Student: The surface to be covered on PqqD, the bacterial peptide chaperone of pyrroloquinoline quinone biosynthesis, spans several strands, their loops and the neighbouring helices.

The target sequence is: MTDKTTLKRPILSPHVRYRWDSLRRQHQLIFPEGMLILNPPSAAILTRCDGRPLDALMEDLVTEFPSAKPHDDVRDFLEEMTRRGFVHEADPDD

The starting minibinder, of 85 residues, is: MKVEKKAVFKLPEGEEVEVEATKFGFNIPLPIPLRIRIKKAKGKEREIIVAGPPSKETPEELIEKGKKIAKEFVEVLKELAEEEQ

In silico complex, binder last:
Amino acid sequence: MTDKTTLKRPILSPHVRYRWDSLRRQHQLIFPEGMLILNPPSAAILTRCDGRPLDALMEDLVTEFPSAKPHDDVRDFLEEMTRRGFVHEADPDD
Amino acid sequence: MKVEKKAVFKLPEGEEVEVEATKFGFNIPLPIPLRIRIKKAKGKEREIIVAGPPSKETPEELIEKGKKIAKEFVEVLKELAEEEQ
């Protein structure tokens, strides 16, 4: 079993920017090396990565999507985003 | 991530594009059916990752979709550069 470090306060990395492209009707995450085209659940998670506590992020998602079971999916997603360098742990001084 | 098919082609302006199609269906919010790499002659490399629900498309269909996305990405880059003016 490999260890996992669960983010306490996930935040988008400084070089990463979320945008909505109304022409293409796409959620996009823009970074210097490229672009990630997001589906609606991914966009919902990433737009809430502003340094708030993970529990608060989870509560907000459950409230907005009450039929979803987000906890495992959100953790798996955030692990992948961290692995790719798109999300990181918020700096306490920020 | 399992690469099922890969295609390499050039855009009209000379960029070399590599599209990788994957086949998987997992219950996660970020299945990644396509990865597109765009290389410019100056050695700059850009990447487009398409996150979506599990795809029913064949690898061949995903490759054609990736070609279209690569062309649109050039336009997105132009739009972003204009916004920074």

Tutor: Every structure and binding effect we discuss is predicted by computation rather than measured. The starting design, our first reference, has no reliable placement on the target.

Student: What does E47A/F73Y do?

Tutor: It is predicted to be harmful. It removes a charge from the binder's fourth strand and adds a hydroxyl to its helix, but neither design docks convincingly, so contacts offer no explanation.

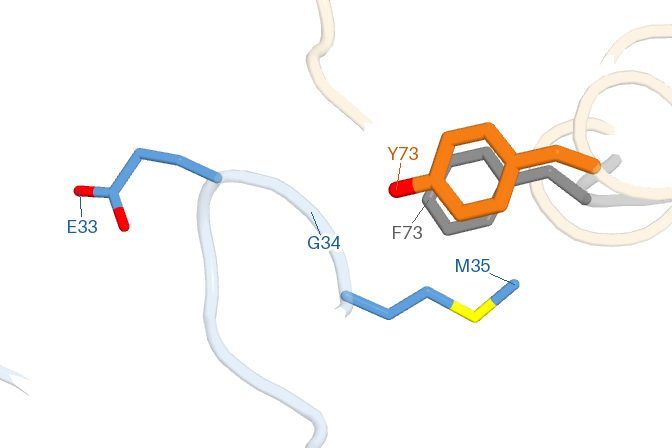
F73Y is shown near target E33, G34 and M35, with the old side chain gray, the new one orange and target residues blue. Only one of the repeated predictions is pictured each time, with dashes for its possible hydrogen bonds; the text follows the consensus of the predictions, so the two can differ.

Student: And I28F, in a binder loop?

Tutor: Predicted affinity stays about level. With the aromatic ring, the binder's placement remains uncertain, and the reference stands.

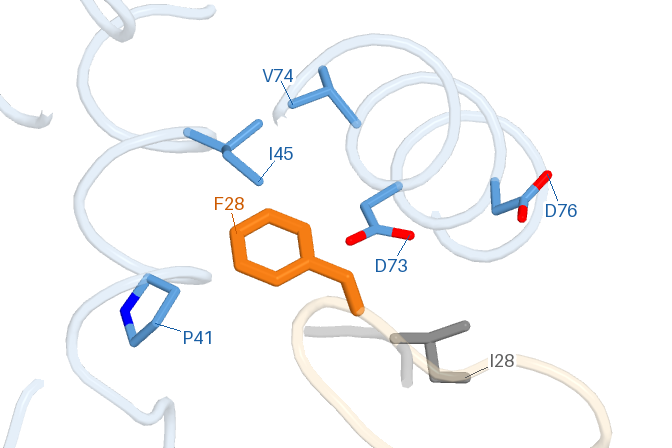
I28F is shown with target P41, I45 and D73.

Student: What about L30K/G52L/V76D?

Tutor: The modelled interaction gets weaker. Two loop positions and a helix position change together, with no trustworthy pose to show which matters.

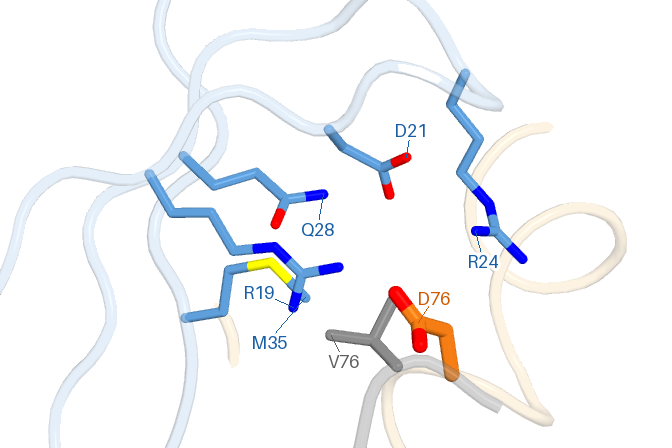
V76D is shown with target R19, R24 and M35.

Student: How does P31S/E75N fare?

Tutor: It is predicted to be helpful and becomes the reference. The binder now adopts a defined pose. Yet its loop residue S31 makes no consistent contact, and its helix residue N75 only grazes target R24, so the benefit may be indirect.

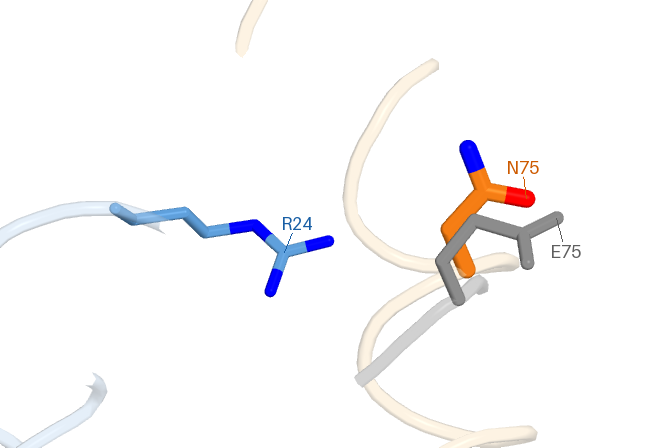
E75N is shown beside target R24.

Student: What happens with P29Y/L30M/V50A?

Tutor: Predicted affinity falls sharply, and the pose becomes uncertain. In the reference, binder P29 makes a backbone hydrogen bond to target N39, binder L30 nestles among target P41, S42, I45 and F77, and binder V50 meets target I37. Disturbing these largely nonpolar fits could explain the loss, though no single substitution can be blamed.

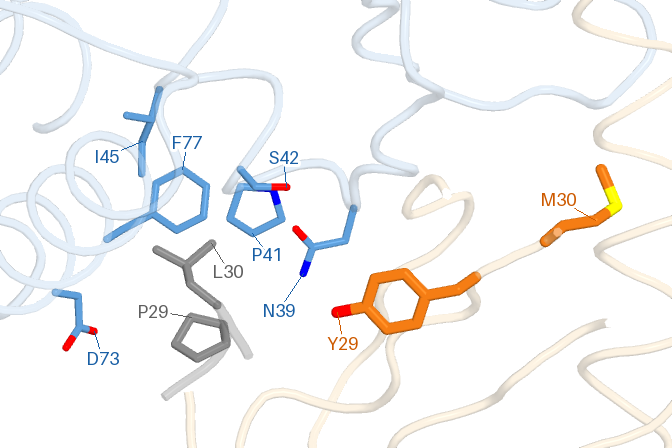
L30M and P29Y are laid onto the earlier pose near target N39, P41 and F77.

Student: And the loop substitution P53T?

Tutor: It is predicted to stabilize the complex and is carried forward. Proline and threonine both merely brush target N39, so the contacts leave the gain unexplained.

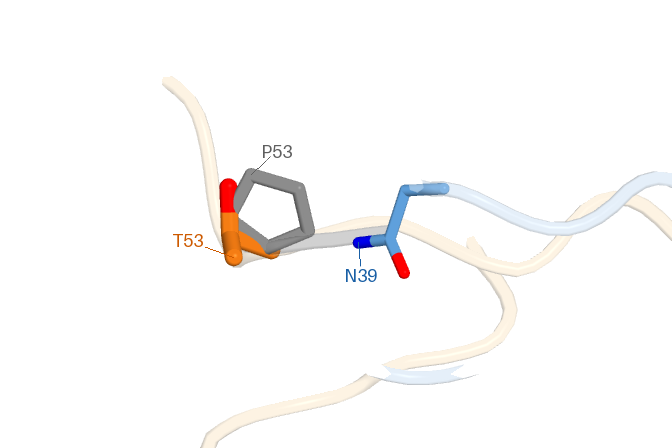
P53T is shown beside target N39.

Student: What does A51V do on the fourth strand?

Tutor: Predicted affinity rises, making this mutant the reference. Valine keeps the backbone hydrogen bond with target I37 and the contact with target L38, and also reaches target S42 and F77. Its two extra methyl groups probably fill space that alanine leaves empty, and its branched shape suits a strand.

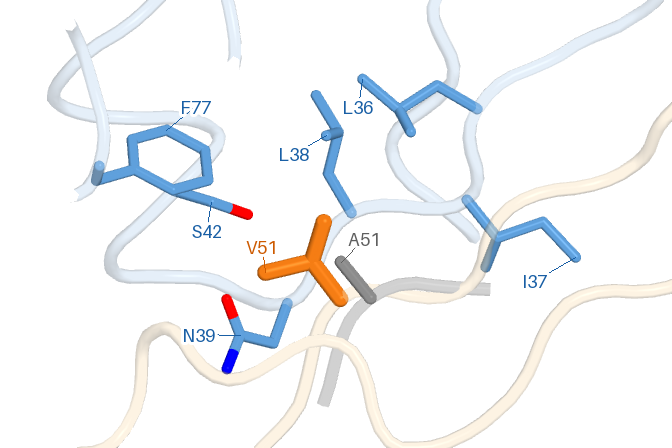
A51V is shown with target I37, L38, S42 and F77.

Student: What about R35G/E47Q/I49E?

Tutor: It is predicted to be very harmful, and no dependable pose remains. In the reference, binder E47 and I49 pair through their backbones with target E33, M35 and I37, and the isoleucine rests against target L36, R84 and F86. Removing binder R35 should ease repulsion from target R84, but glycine may loosen the binder's third strand.

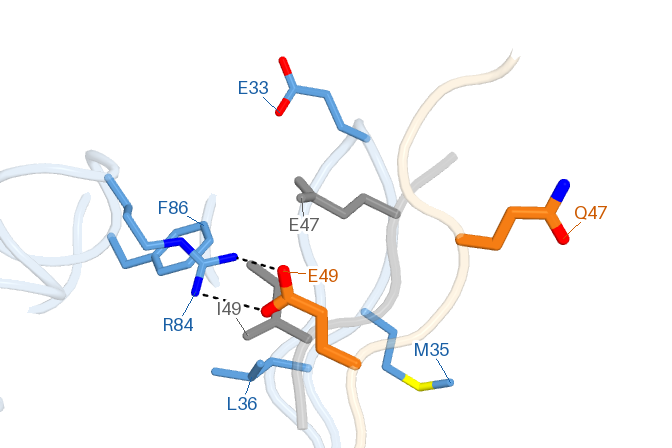
I49E and E47Q are shown with target E33, M35, L36 and R84.

Student: And I49E alone?

Tutor: It is predicted to be harmless, without improving on the reference, so I49 stays. Glutamate retains the backbone pairing and trades the packing for a salt bridge with target R84, which may compensate. Binder E72 also stops packing against target R24. This substitution alone therefore cannot account for the previous collapse.

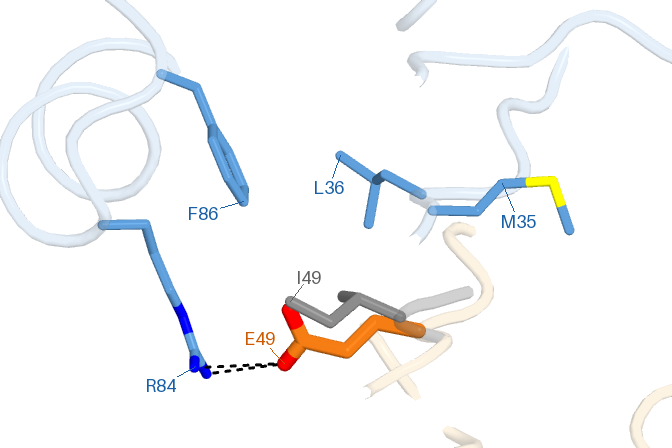
I49E is shown with target L36, R84 and F86.

Student: How does I48F/I49V/V50G turn out?

Tutor: The modelled interaction gets much weaker, and the placement becomes unreliable. In the reference, these three strand residues cover target M35, L36 and I37. A bulky ring, a shorter side chain and a flexible glycine together plausibly spoil the strand pairing.

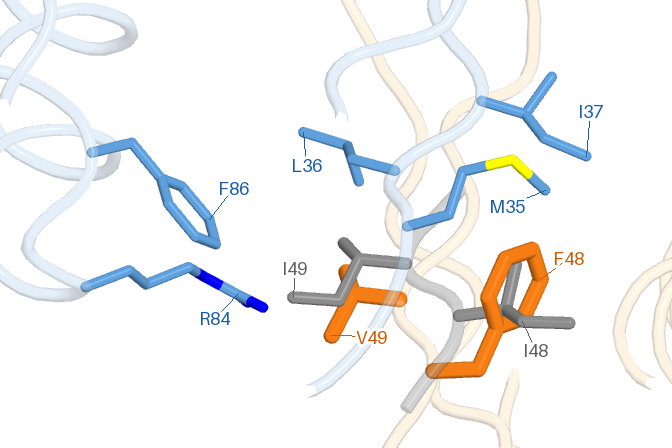
I49V and I48F are shown with target M35, L36 and I37.

Student: What about I28F/L80I?

Tutor: This pair is predicted to be helpful, and both are kept. On the binder helix, I80 retains leucine's contact with target I30 and adds target R19, while binder F28 touches target D73 less than isoleucine does. That suggests L80I contributes, but the earlier neutral result for I28F comes from a design without a settled pose.

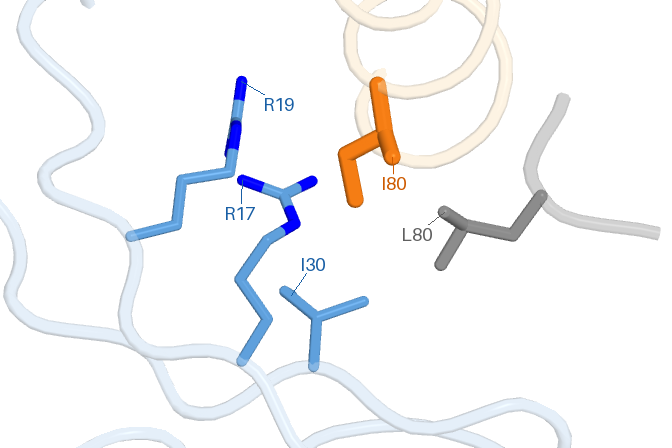
L80I is shown near target R17, R19 and I30, with the old binder laid onto the new pose.

Student: And K40S/I69V/F73N?

Tutor: The modelled interaction gets stronger, giving a new reference. Binder position 40 has no steady contact either way, V69 largely withdraws from target I37, and N73 still lies against target M35. Elsewhere, binder R46 gains a hydrogen bond to the target P32 backbone, and binder L77 meets target G34. Binder E72 swaps its salt bridge with target R24 for a backbone hydrogen bond, binder E79 escapes the like charge of target D21, and binder V50 loses target I37. The gain may come from this overall resettling.

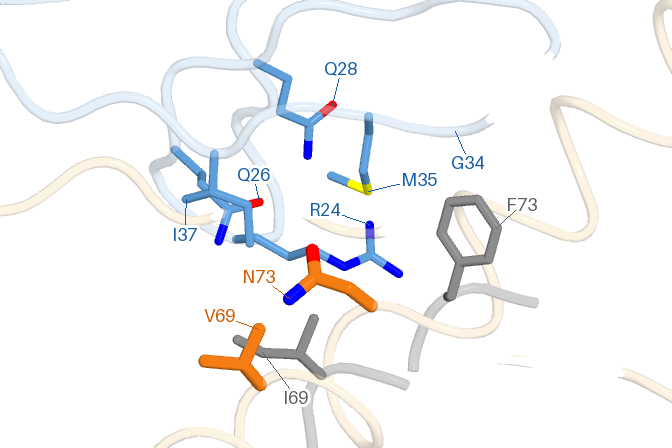
F73N and I69V are shown with target R24, M35 and I37.

Student: What does I48A/E72G do?

Tutor: It is predicted to destabilize the complex. Binder A48 still touches target M35 but no longer reaches I37, although binder V50 regains that contact. Binder G72 keeps the backbone bond to target R24. Less nonpolar packing at 48, or glycine weakening the helix, could be responsible.

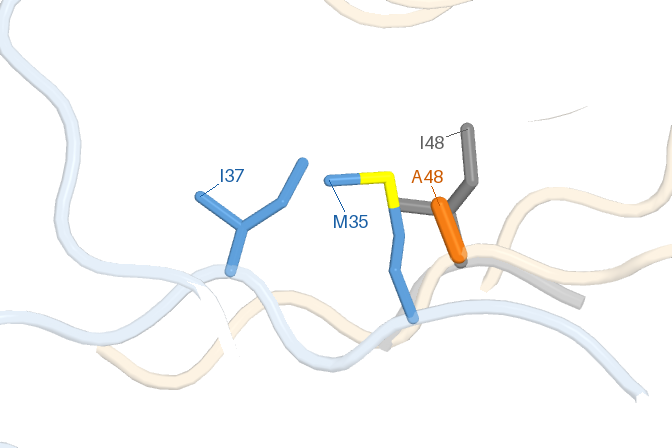
I48A is shown with target M35 and I37.

Student: And P29K/L30V?

Tutor: Predicted affinity falls steeply. Binder K29 keeps the backbone bond to target N39 and adds contact with P41. However, binder L30 spans target P41, S42, I45, D73 and F77, whereas valine reaches only F77. It is probably too short, though losing proline's rigidity may matter too. New contacts elsewhere, with target E80 and N39, do not make up the difference.

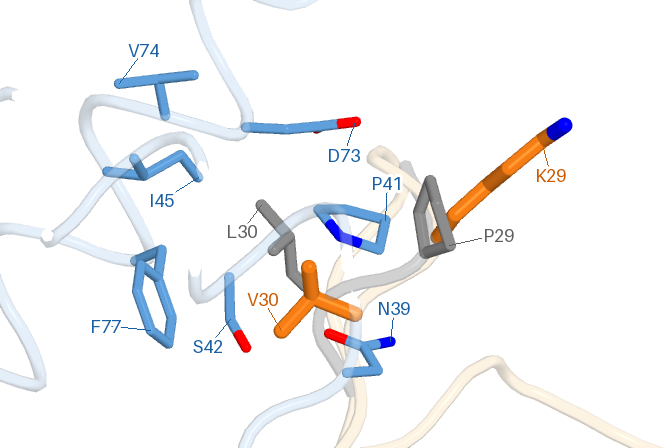
L30V and P29K are shown with target N39, P41, I45 and F77.

Student: What about R46T/I48K?

Tutor: This mutant is predicted to be very harmful. Binder T46 loses the hydrogen bond to target P32 and most contact with E33. Binder K48 loses target I37 and brings a charge beside the nonpolar M35, probably a poor match. Despite new polar contacts elsewhere, binder E79 loses its salt bridge with target R19, and binder I80 leaves target P32 and G34.

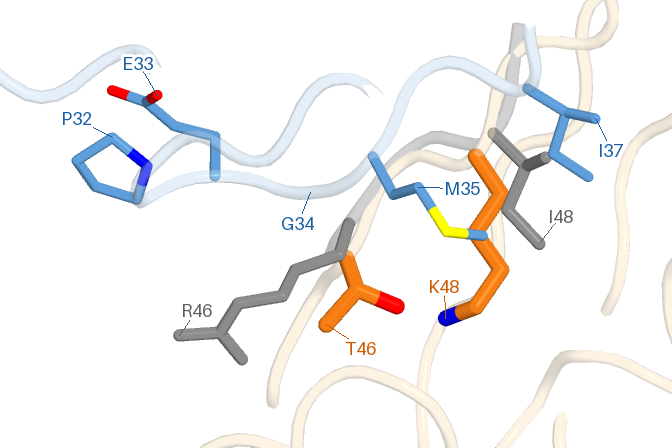
I48K and R46T are shown with target P32, E33, M35 and I37.

Student: How does R46K compare?

Tutor: The modelled interaction is essentially unchanged, and R46 stays. Lysine preserves both the bond to the target P32 backbone and the contact with target E33, suggesting that either long, positive side chain serves.

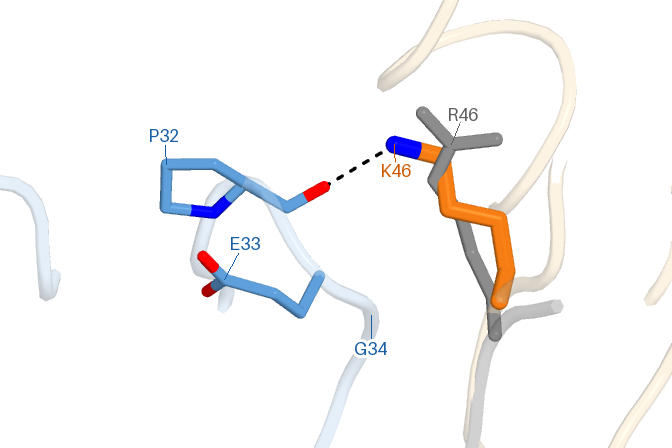
R46K is shown with target P32, E33 and G34.

Student: And V76F, on the helix?

Tutor: Predicted affinity falls. Valine sits against target R24 and M35, while phenylalanine contacts target R19, I30 and M35. Binder V50 regains target I37, but binder E79 loses target R19, and binder I80 loses target P32 and G34. The larger ring may displace its helix neighbours.

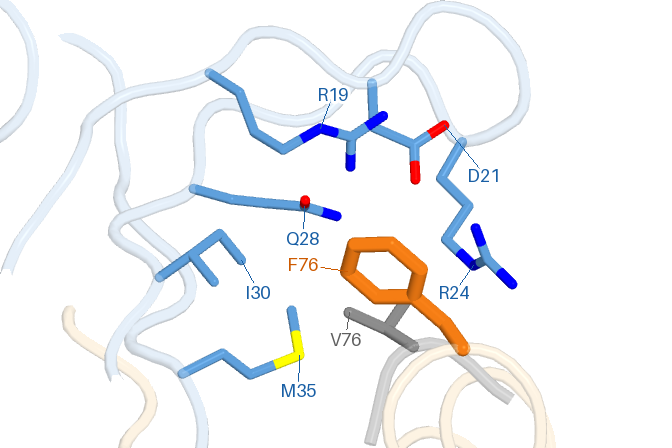
V76F is shown with target R19, R24, I30 and M35.

Student: What does F28Y/E47S do?

Tutor: It is predicted to be harmless but brings no gain, so the reference stands. Either ring at binder position 28 only skims target D73. Binder position 47 bonds to target E33 and M35 through its backbone, which serine does equally well.

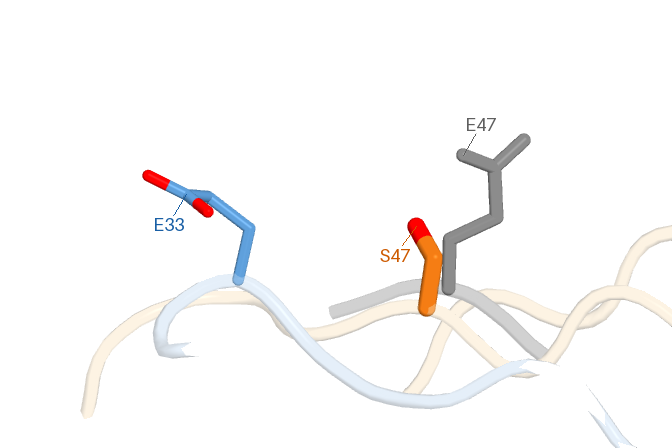
E47S is shown beside target E33.

Student: Which design comes out best overall?

Tutor: The one carrying I28F/P31S/K40S/A51V/P53T/I69V/F73N/E75N/L80I. Its predicted binding is far better than that of the starting design, and its interface is modelled with confidence.

Its sequence is: MKVEKKAVFKLPEGEEVEVEATKFGFNFPLSIPLRIRIKSAKGKEREIIVVGTPSKETPEELIEKGKKVAKENVNVLKEIAEEEQ

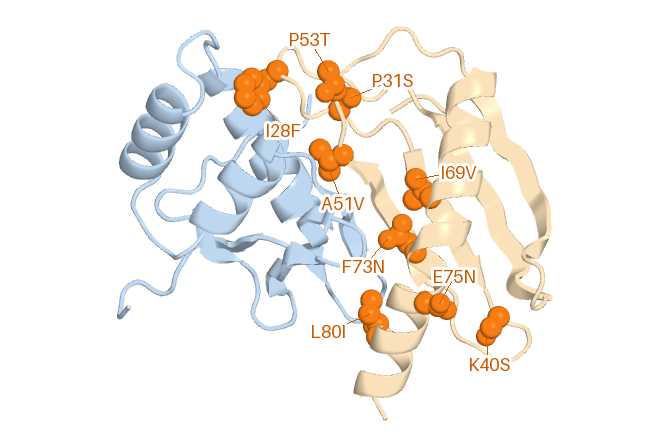
The whole final complex is shown with the target pale blue, the binder pale orange and side chains differing from the start as orange spheres.

Student: So what does this target want from a binder?

Tutor: The predictions favor a binder strand whose positions 47, 49 and 51 pair with the backbone of target E33, M35 and I37. Along it, they favor a long, positive hydrogen-bond donor at 46, isoleucine at 48 over target M35 and I37, and valine at 51 reaching target F77. Serine at 47 and glutamate at 49 are tolerated.

On one side, binder L30 covers the patch around target I45 and F77. On the other, the binder helix sets compact nonpolar V76 and I80 against target M35 and I30, while its E79 and E83 form salt bridges with target R19 and R17.

The predictions argue against a bulky ring at binder position 76. They also disfavor shortening 30, putting a small or charged residue at 48, and adding glycine to the strands or helix, although those warnings rest on mutants with several substitutions.